Editing a minibinder against adenylosuccinate synthetase

The target was adenylosuccinate synthetase from uncultured Dialister sp., possibly a single domain of it.

Target sequence: MRYAGYVSGIDYMAITRLDILDKLKTLKICVGYQYKGELLKEFPASLKVLAEVEPVYEEFEGWETDISGVRSYDELPVNARRYVERLSEVSGIKIGIVSVGPRRDQTIILHEMF

Starting binder: GPPPRYRLAVFISRSRDGRVRLFVQVIDAEELEAETHIFDVPADEVEAILERFRRRYRGASVEERRLRLQ

This is the structural model for those sequences.
């Protein structure tokens, strides 16, 4: 997910509505695919291969609490921070904004990113 | 009617060199789980990928979510 600064070469993304995940028990990130026991780093282009691949997941515990009142990154539950940080690592995109609700005051700006 | 078991949240970056970063998050309301898939693909392949998710998770509601830094 690319969210721009308006200057070429700056890639940041915004994670909108992280609070939608508040009640989930388990969060998984697909970090790769196995095809006949071999790990594939890229998404297969062939439909025949895709029908036979098995996703490889990393699992994360949910935070199971209402985060809509959080206003700074350090106030996020540790489990939410872990999830967001790993998503950034896997995607290769730094996160510039996290929102925990639909209102502007529910937007967390991450000036000093990973 | 009852809400669908599955929700697909789709996040797409802006195109760069005809490619996009595509995030597909599948939320399972019954198991209280989510899974996130990340793709770096040509922009013209996005719909084919989304269709595969729609076929796998039949009846899912689909939500496109994206933000821009201003």
């Amino acid at each position: 997910m690319r969210y721009a600064g308006y200057v070429s070469g700056i890639d940041y993304m915004a994670i909108t509505r992280l609070d939608i995940l508040d009640k989930l028990k388990t969060l998984k990130i697909c970090v790769g695919y196995q095809y006949k026991g071999e790990l594939l780093k890229e998404f297969p282009a062939s439909l025949k291969v895709l029908a036979e691949v098995e996703p490889v997941y990393e699992e994360f515990e949910g935070w199971e609490t209402d985060i809509s009142g959080v206003r700074s990154y350090d106030e996020l539950p540790v489990n939410a921070r872990r999830y967001v940080e790993r998503l950034s690592e896997v995607s290769g995109i730094k996160i510039g904004i996290v929102s925990v609700g639909p209102r502007r005051d529910q937007t967390i700006i991450l000036h000093e990113m990973f | 009617g009852p809400p669908p078991r599955y929700r697909l949240a789709v996040f797409i970056s802006r195109s760069r060199d005809g490619r996009v970063r595509l995030f597909v998050q599948v939320i399972d309301a019954e198991e209280l789980e989510a899974e996130t898939h990340i793709f770096d693909v040509p922009a013209d392949e996005v719909e084919a990928i989304l269709e595969r998710f729609r076929r796998r998770y039949r009846g899912a509601s689909v939500e496109e979510r994206r933000l821009r830094l201003q």

All structures and binding outcomes here are computed predictions, with no affinity measurements behind them.

Design 1. E33H/A34F/E35Q/F39M greatly reduced predicted binding, and the starting sequence remained the parent. All four edits lay in the binder's third strand, where Ala34 had made backbone hydrogen bonds with target Thr26 and Lys28. Binder Glu33 had touched target Thr26, Glu35 had formed a salt bridge with target Lys28, and Phe39 had rested against target Phe43. Phenylalanine at 34 may have crowded the paired strands, but no reliable complex emerged to test that idea.

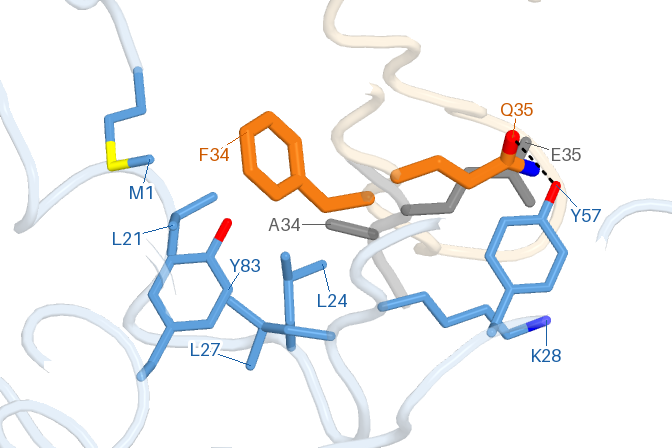
The A34F and E35Q edits near target Leu24, Lys28 and Tyr57, with old side chains in gray, new ones in orange and target residues in blue. These views use one predicted model apiece and draw its polar contacts as dashes; the discussion ignores those that don't recur across predictions.

Design 2. T36A/I49M/R66Q/R68K left predicted binding essentially unchanged and was not kept. In the third strand, Ala36 preserved the backbone bonds to target Lys28 and Cys30 but lost threonine's hydrogen bond to target Tyr83 and its contact with target Leu87. Met49, in the binder's helix, reached target Leu50, while loop positions 66 and 68 stayed unengaged. The threonine side chain seemed dispensable, unless gains elsewhere masked its loss.

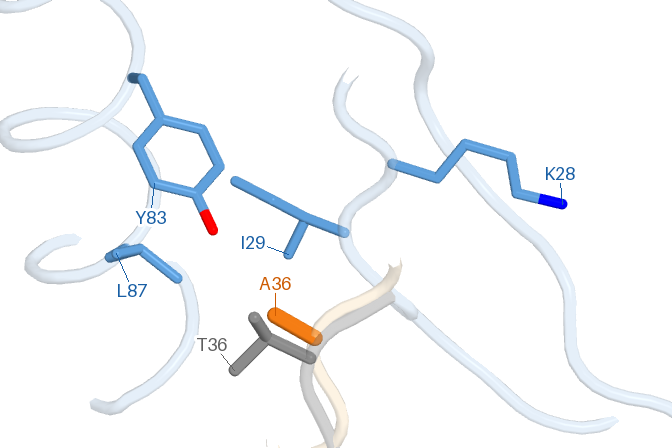
T36A beside target Lys28, Tyr83 and Leu87.

Design 3. F23M was expected to enhance affinity and became the parent. In the second strand, Phe23 had lain against target Met13, Ser91 and Ile93, whereas methionine touched only Met13. However, binder Phe11 now reached target Ile15, and binder Ser13 met target Met13 and hydrogen-bonded to the backbone of target Tyr12. The slimmer, flexible side chain probably let the first strand settle closer.

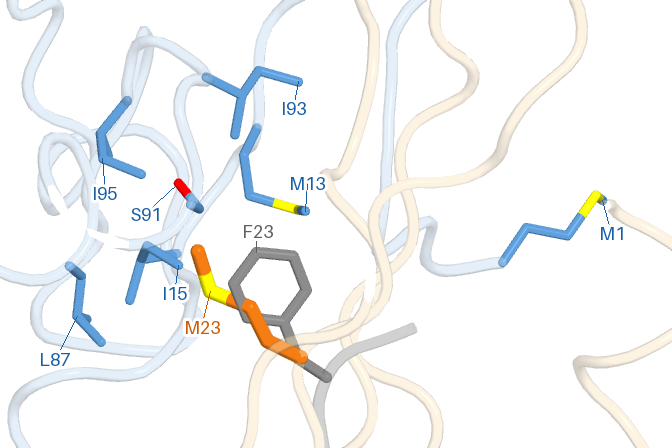
F23M among target Met13, Ile15, Ser91 and Ile93.

Design 4. With L67I, predicted binding held steady, so the parent stayed. This loop leucine had contacted target Ala14, Thr16 and Ile97. Isoleucine kept Ala14 and Ile97 but lost Thr16, while binder Leu69 picked up target Tyr12. The patch apparently accepted either branched hydrophobic shape.

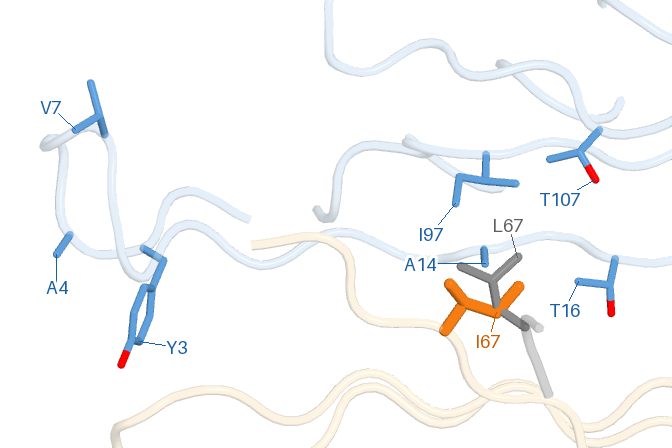
L67I facing target Ala14, Thr16 and Ile97.

Design 5. S13H/M23L/T36L/R68D ranked lower and was dropped. His13 touched target Asp11 and Ile93 but lacked serine's bond to the backbone of target Tyr12. Leu23 added contact with target Leu87, and Leu36 traded the hydrogen bond to target Tyr83 for contact with target Ile29. Asp68 removed a possible repulsion from target Arg2. The binder shifted, and the extra nonpolar contact evidently did not compensate, though no single edit could be blamed.

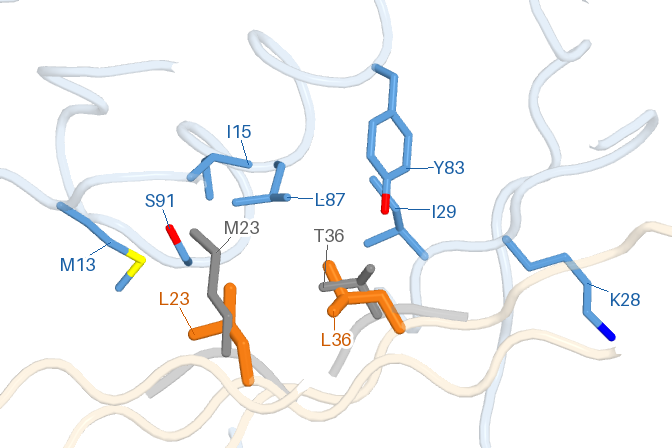
T36L and M23L near target Met13, Ile29, Tyr83 and Leu87.

Design 6. R14K/M23N/A34R/R66V was expected to reduce affinity sharply and was discarded. Binder Arg14 and Arg66 had only grazed the target, so the other edits were likelier causes. Asn23 put a polar amide where methionine had met target Met13, and Arg34 again placed a large residue in the paired strand. The complex was too uncertain to distinguish these explanations.

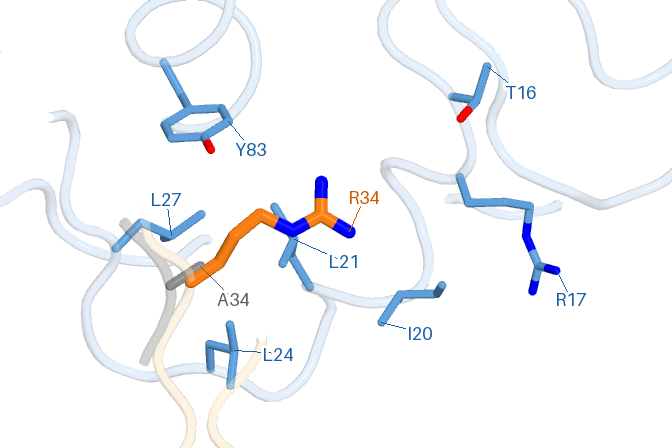
A34R with target Leu21, Leu24, Leu27 and Tyr83.

Design 7. Q25E reduced predicted binding, and the parent was retained. In the second strand, Gln25 had touched target Leu21 and hydrogen-bonded to target Tyr83. Glutamate kept only the Leu21 contact, and the binder moved, losing the first-strand contacts gained in design 3. A carboxylate beside a hydrophobic residue may be costly when it finds no hydrogen-bond partner.

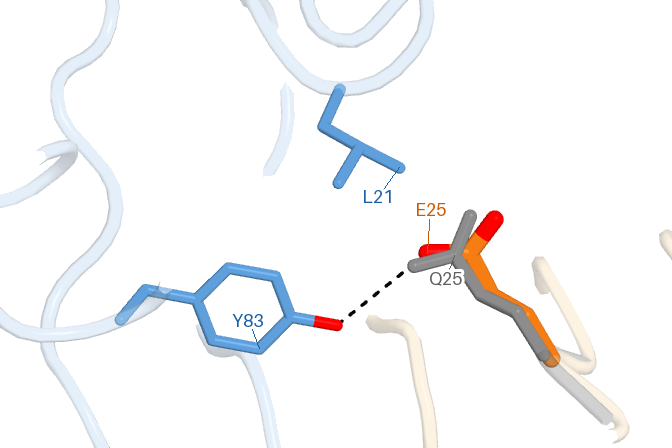
Q25E next to target Leu21 and Tyr83.

Design 8. Predicted binding improved with F11R/E35M, which became the parent. Arg11 exchanged phenylalanine's contact with target Ile15 for hydrogen bonds to target Thr16, including its backbone. Met35 still lay against target Lys28 and Tyr57, so glutamate's salt bridge and hydrogen bond there appeared unnecessary. As the binder repositioned, its Ser13 disengaged, its Arg21 formed a salt bridge with target Asp11, and its His37 bonded to target Tyr57. Neither edit could be credited separately.

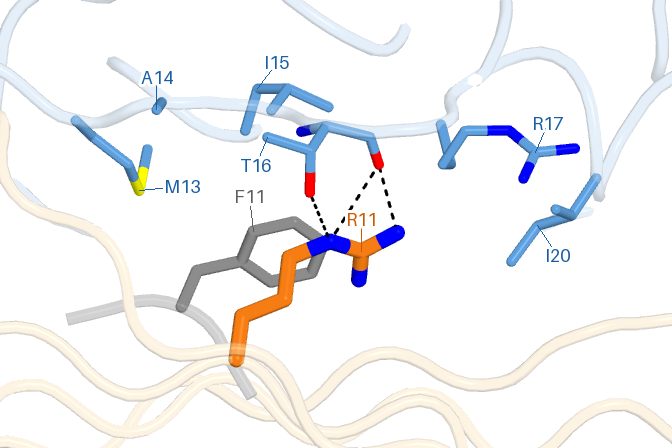
F11R alongside target Ile15, Thr16 and Arg17.

Design 9. R21F ranked level with the parent and was set aside. This second-strand edit gave up the salt bridge to target Asp11, and the ring lay against target Asp11, Met13 and Ile93 instead. Binder Arg11 and Met23 both reached target Ile15, although Arg11 lost a bond to target Thr16. Nonpolar contact seemed to offset the lost polar interactions.

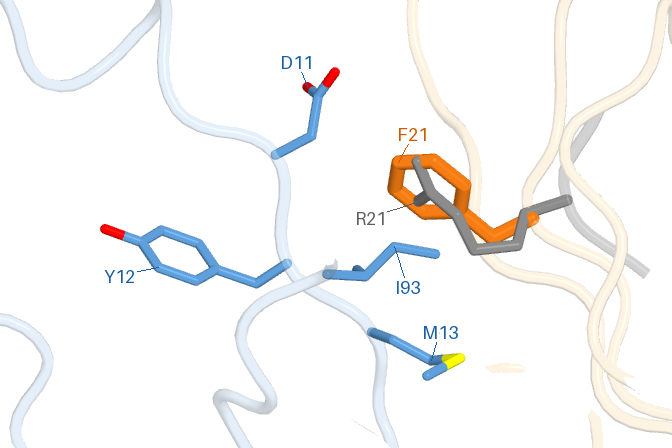
R21F with target Asp11, Met13 and Ile93.

Design 10. A34K/R52H was expected to reduce affinity and was not carried forward. Lys34 kept the strand pairing but brought a long, charged side chain against target Leu21. In the helix, His52 only brushed target Leu50 and Ala51, where arginine had contacted both and bonded to the Leu50 backbone. The binder shifted and lost its hydrogen bonds to target Thr16, along with the one from its Gln25 to target Tyr83. Either edit might have displaced it.

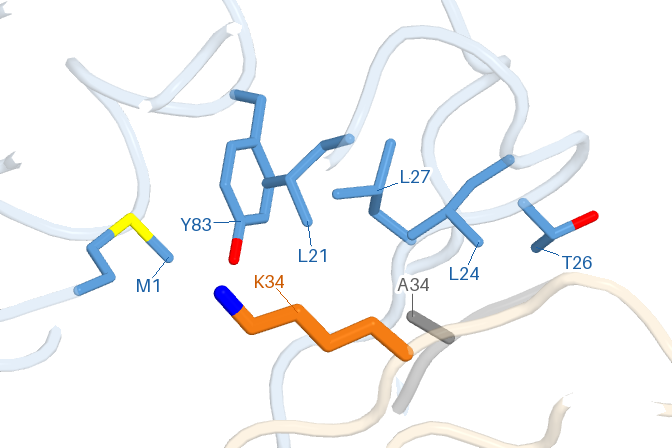
A34K near target Leu21, Leu24 and Thr26.

Design 11. S13Q/R21F/Q25E/R65Y ranked higher and became the parent. Gln13 reached the backbone of target Ala14, where the shorter serine had been idle. In the fourth strand, Tyr65 replaced an arginine that sat near the like-charged target Arg17; it lay against target Arg17 and Ile20, and its backbone bonded to target Thr16. Phe21 behaved as in design 9, while Glu25 this time kept the bond to target Tyr83. Since R21F alone had been neutral and Q25E unfavorable, positions 13 and 65 were plausible sources of the gain, though context evidently mattered.

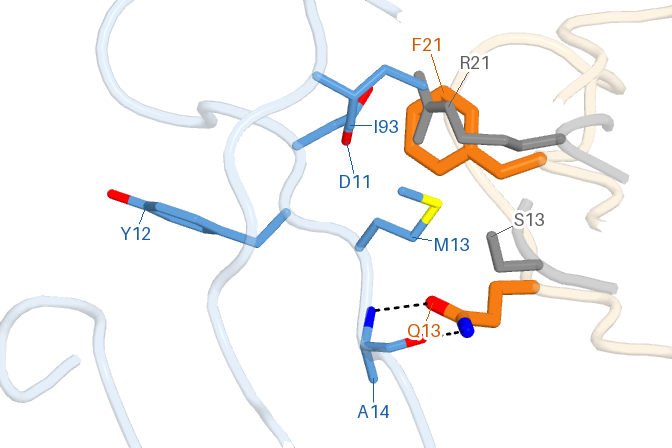
R21F and S13Q near target Asp11, Met13, Ala14 and Ile93.

Design 12. L32G/A48R made no clear difference to predicted binding, and the parent stood. In the third strand, Gly32 lost leucine's side-chain contacts with target Leu24 and Lys25 but kept the backbone bonds to target Lys25 and Thr26. Helix position 48 remained marginal, and binder Arg52 lost its bond to target Leu50. At position 32, the backbone seemed to matter more than the side chain.

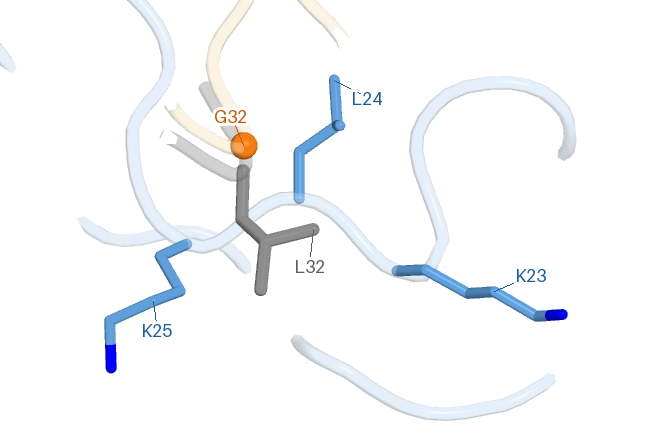
L32G beside target Lys23, Leu24 and Lys25.

Design 13. Predicted binding was about the same with R11A/R66G, which was not adopted. Ala11 lost arginine's contact with target Ile15 and its bond to the backbone of target Thr16, while position 66 still only skimmed that threonine. Binder Tyr65 also lost its bond to target Thr16. The contacts did not explain why this cost so little, but Arg11 was apparently not essential in this parent.

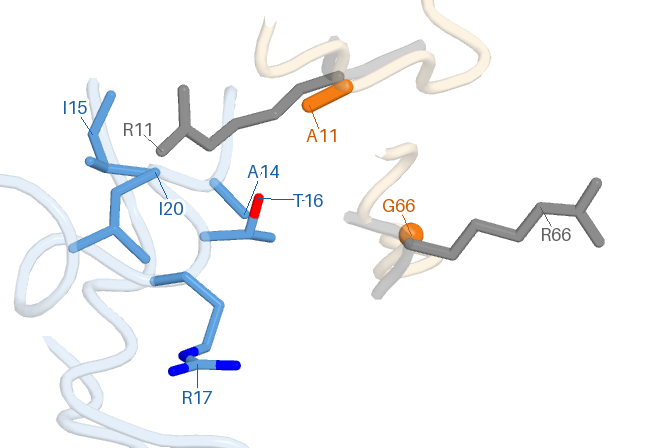
R11A and R66G near target Ile15, Thr16 and Arg17.

Design 14. T36L/A48R ranked alongside the parent and did not replace it. Leu36 kept the backbone pairing and the contact with target Leu87, losing only the hydrogen bond to target Tyr83. Arg48 hardly reached target Leu47. Together with design 2, this suggested that position 36 tolerated both smaller and larger nonpolar residues, and that design 5 had probably suffered from its other edits.

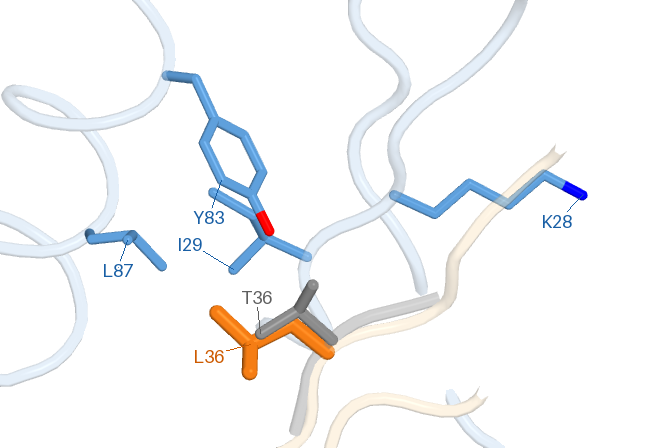
T36L with target Ile29, Tyr83 and Leu87.

Design 15. E33W/V41D/E45F/Y65L ranked far lower and was abandoned. Trp33 could not keep glutamate's salt bridge to target Lys28, Asp41 put a charge where valine had met target Phe43, and Leu65 removed the ring that had lain on target Arg17 and Ile20. Binder Glu45, in the helix, had made no lasting contact. Without a dependable model of the complex, these causes could not be separated.

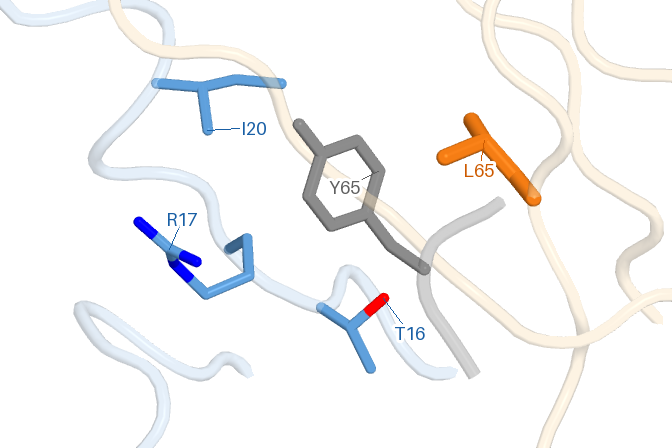
Y65L, overlaid on the parent's pose, near target Thr16, Arg17 and Ile20.

Design 16. R11L/H37D reduced predicted binding and was rejected. Leu11 only grazed target Ala14, Ile15 and Thr16, and binder Tyr65 lost hold of target Thr16 and Ile20. In the third strand, Asp37 kept the hydrogen bond to target Tyr57 but lost histidine's packing against that residue and target Pro55. Because removing Arg11 had been tolerated in design 13, the missing ring at 37 was a reasonable suspect, although leucine at 11 may have contributed.

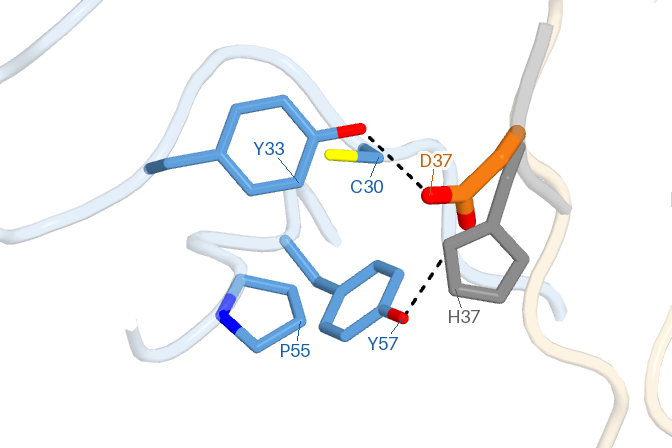
H37D facing target Cys30, Pro55 and Tyr57.

Design 11 was the best overall. Carrying F11R/S13Q/R21F/F23M/Q25E/E35M/R65Y, it ranked far above the start, and its interface was predicted with confidence.

Final binder: GPPPRYRLAVRIQRSRDGRVFLMVEVIDAEELEAMTHIFDVPADEVEAILERFRRRYRGASVEEYRLRLQ

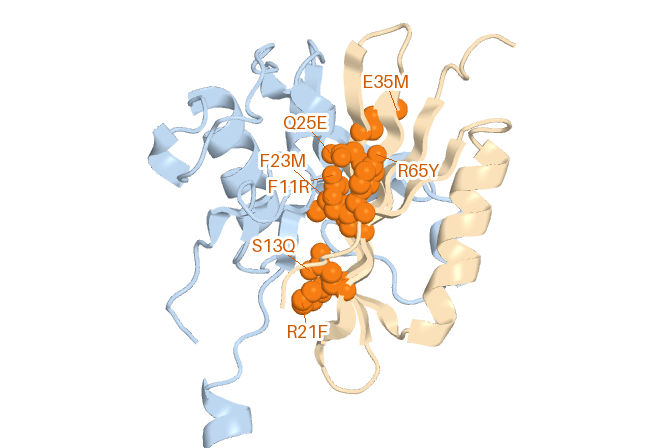
The final complex, with the target in pale blue, the binder in pale orange and side chains that differ from the start as orange spheres.

The predictions favor a binder whose third strand pairs, through the backbones of positions 32, 34 and 36, with target Lys25, Thr26, Lys28 and Cys30. The side chains at 32 and 36 were flexible choices, but 34 is best kept small, since every design that enlarged it ranked lower, albeit alongside other edits. Binder Met35 and His37 suited the surface around target Tyr57, and hydrophobic residues at binder positions 39, 41 and 49 covered target Phe43.

Across the rest of the sheet, the predictions favor methionine over phenylalanine at binder position 23, beside target Met13, and a residue at 25 that can hydrogen-bond to target Tyr83. Either arginine or phenylalanine served at 21. The best design also reached the target backbone with Gln13 and Arg52, placed Tyr65 against target Arg17, and set a branched hydrophobic residue at 67 against target Ala14 and Ile97. Likely things to avoid are bulk at binder position 34, asparagine at 23, aspartate at 37 or 41, and a charge at 25 left without a partner.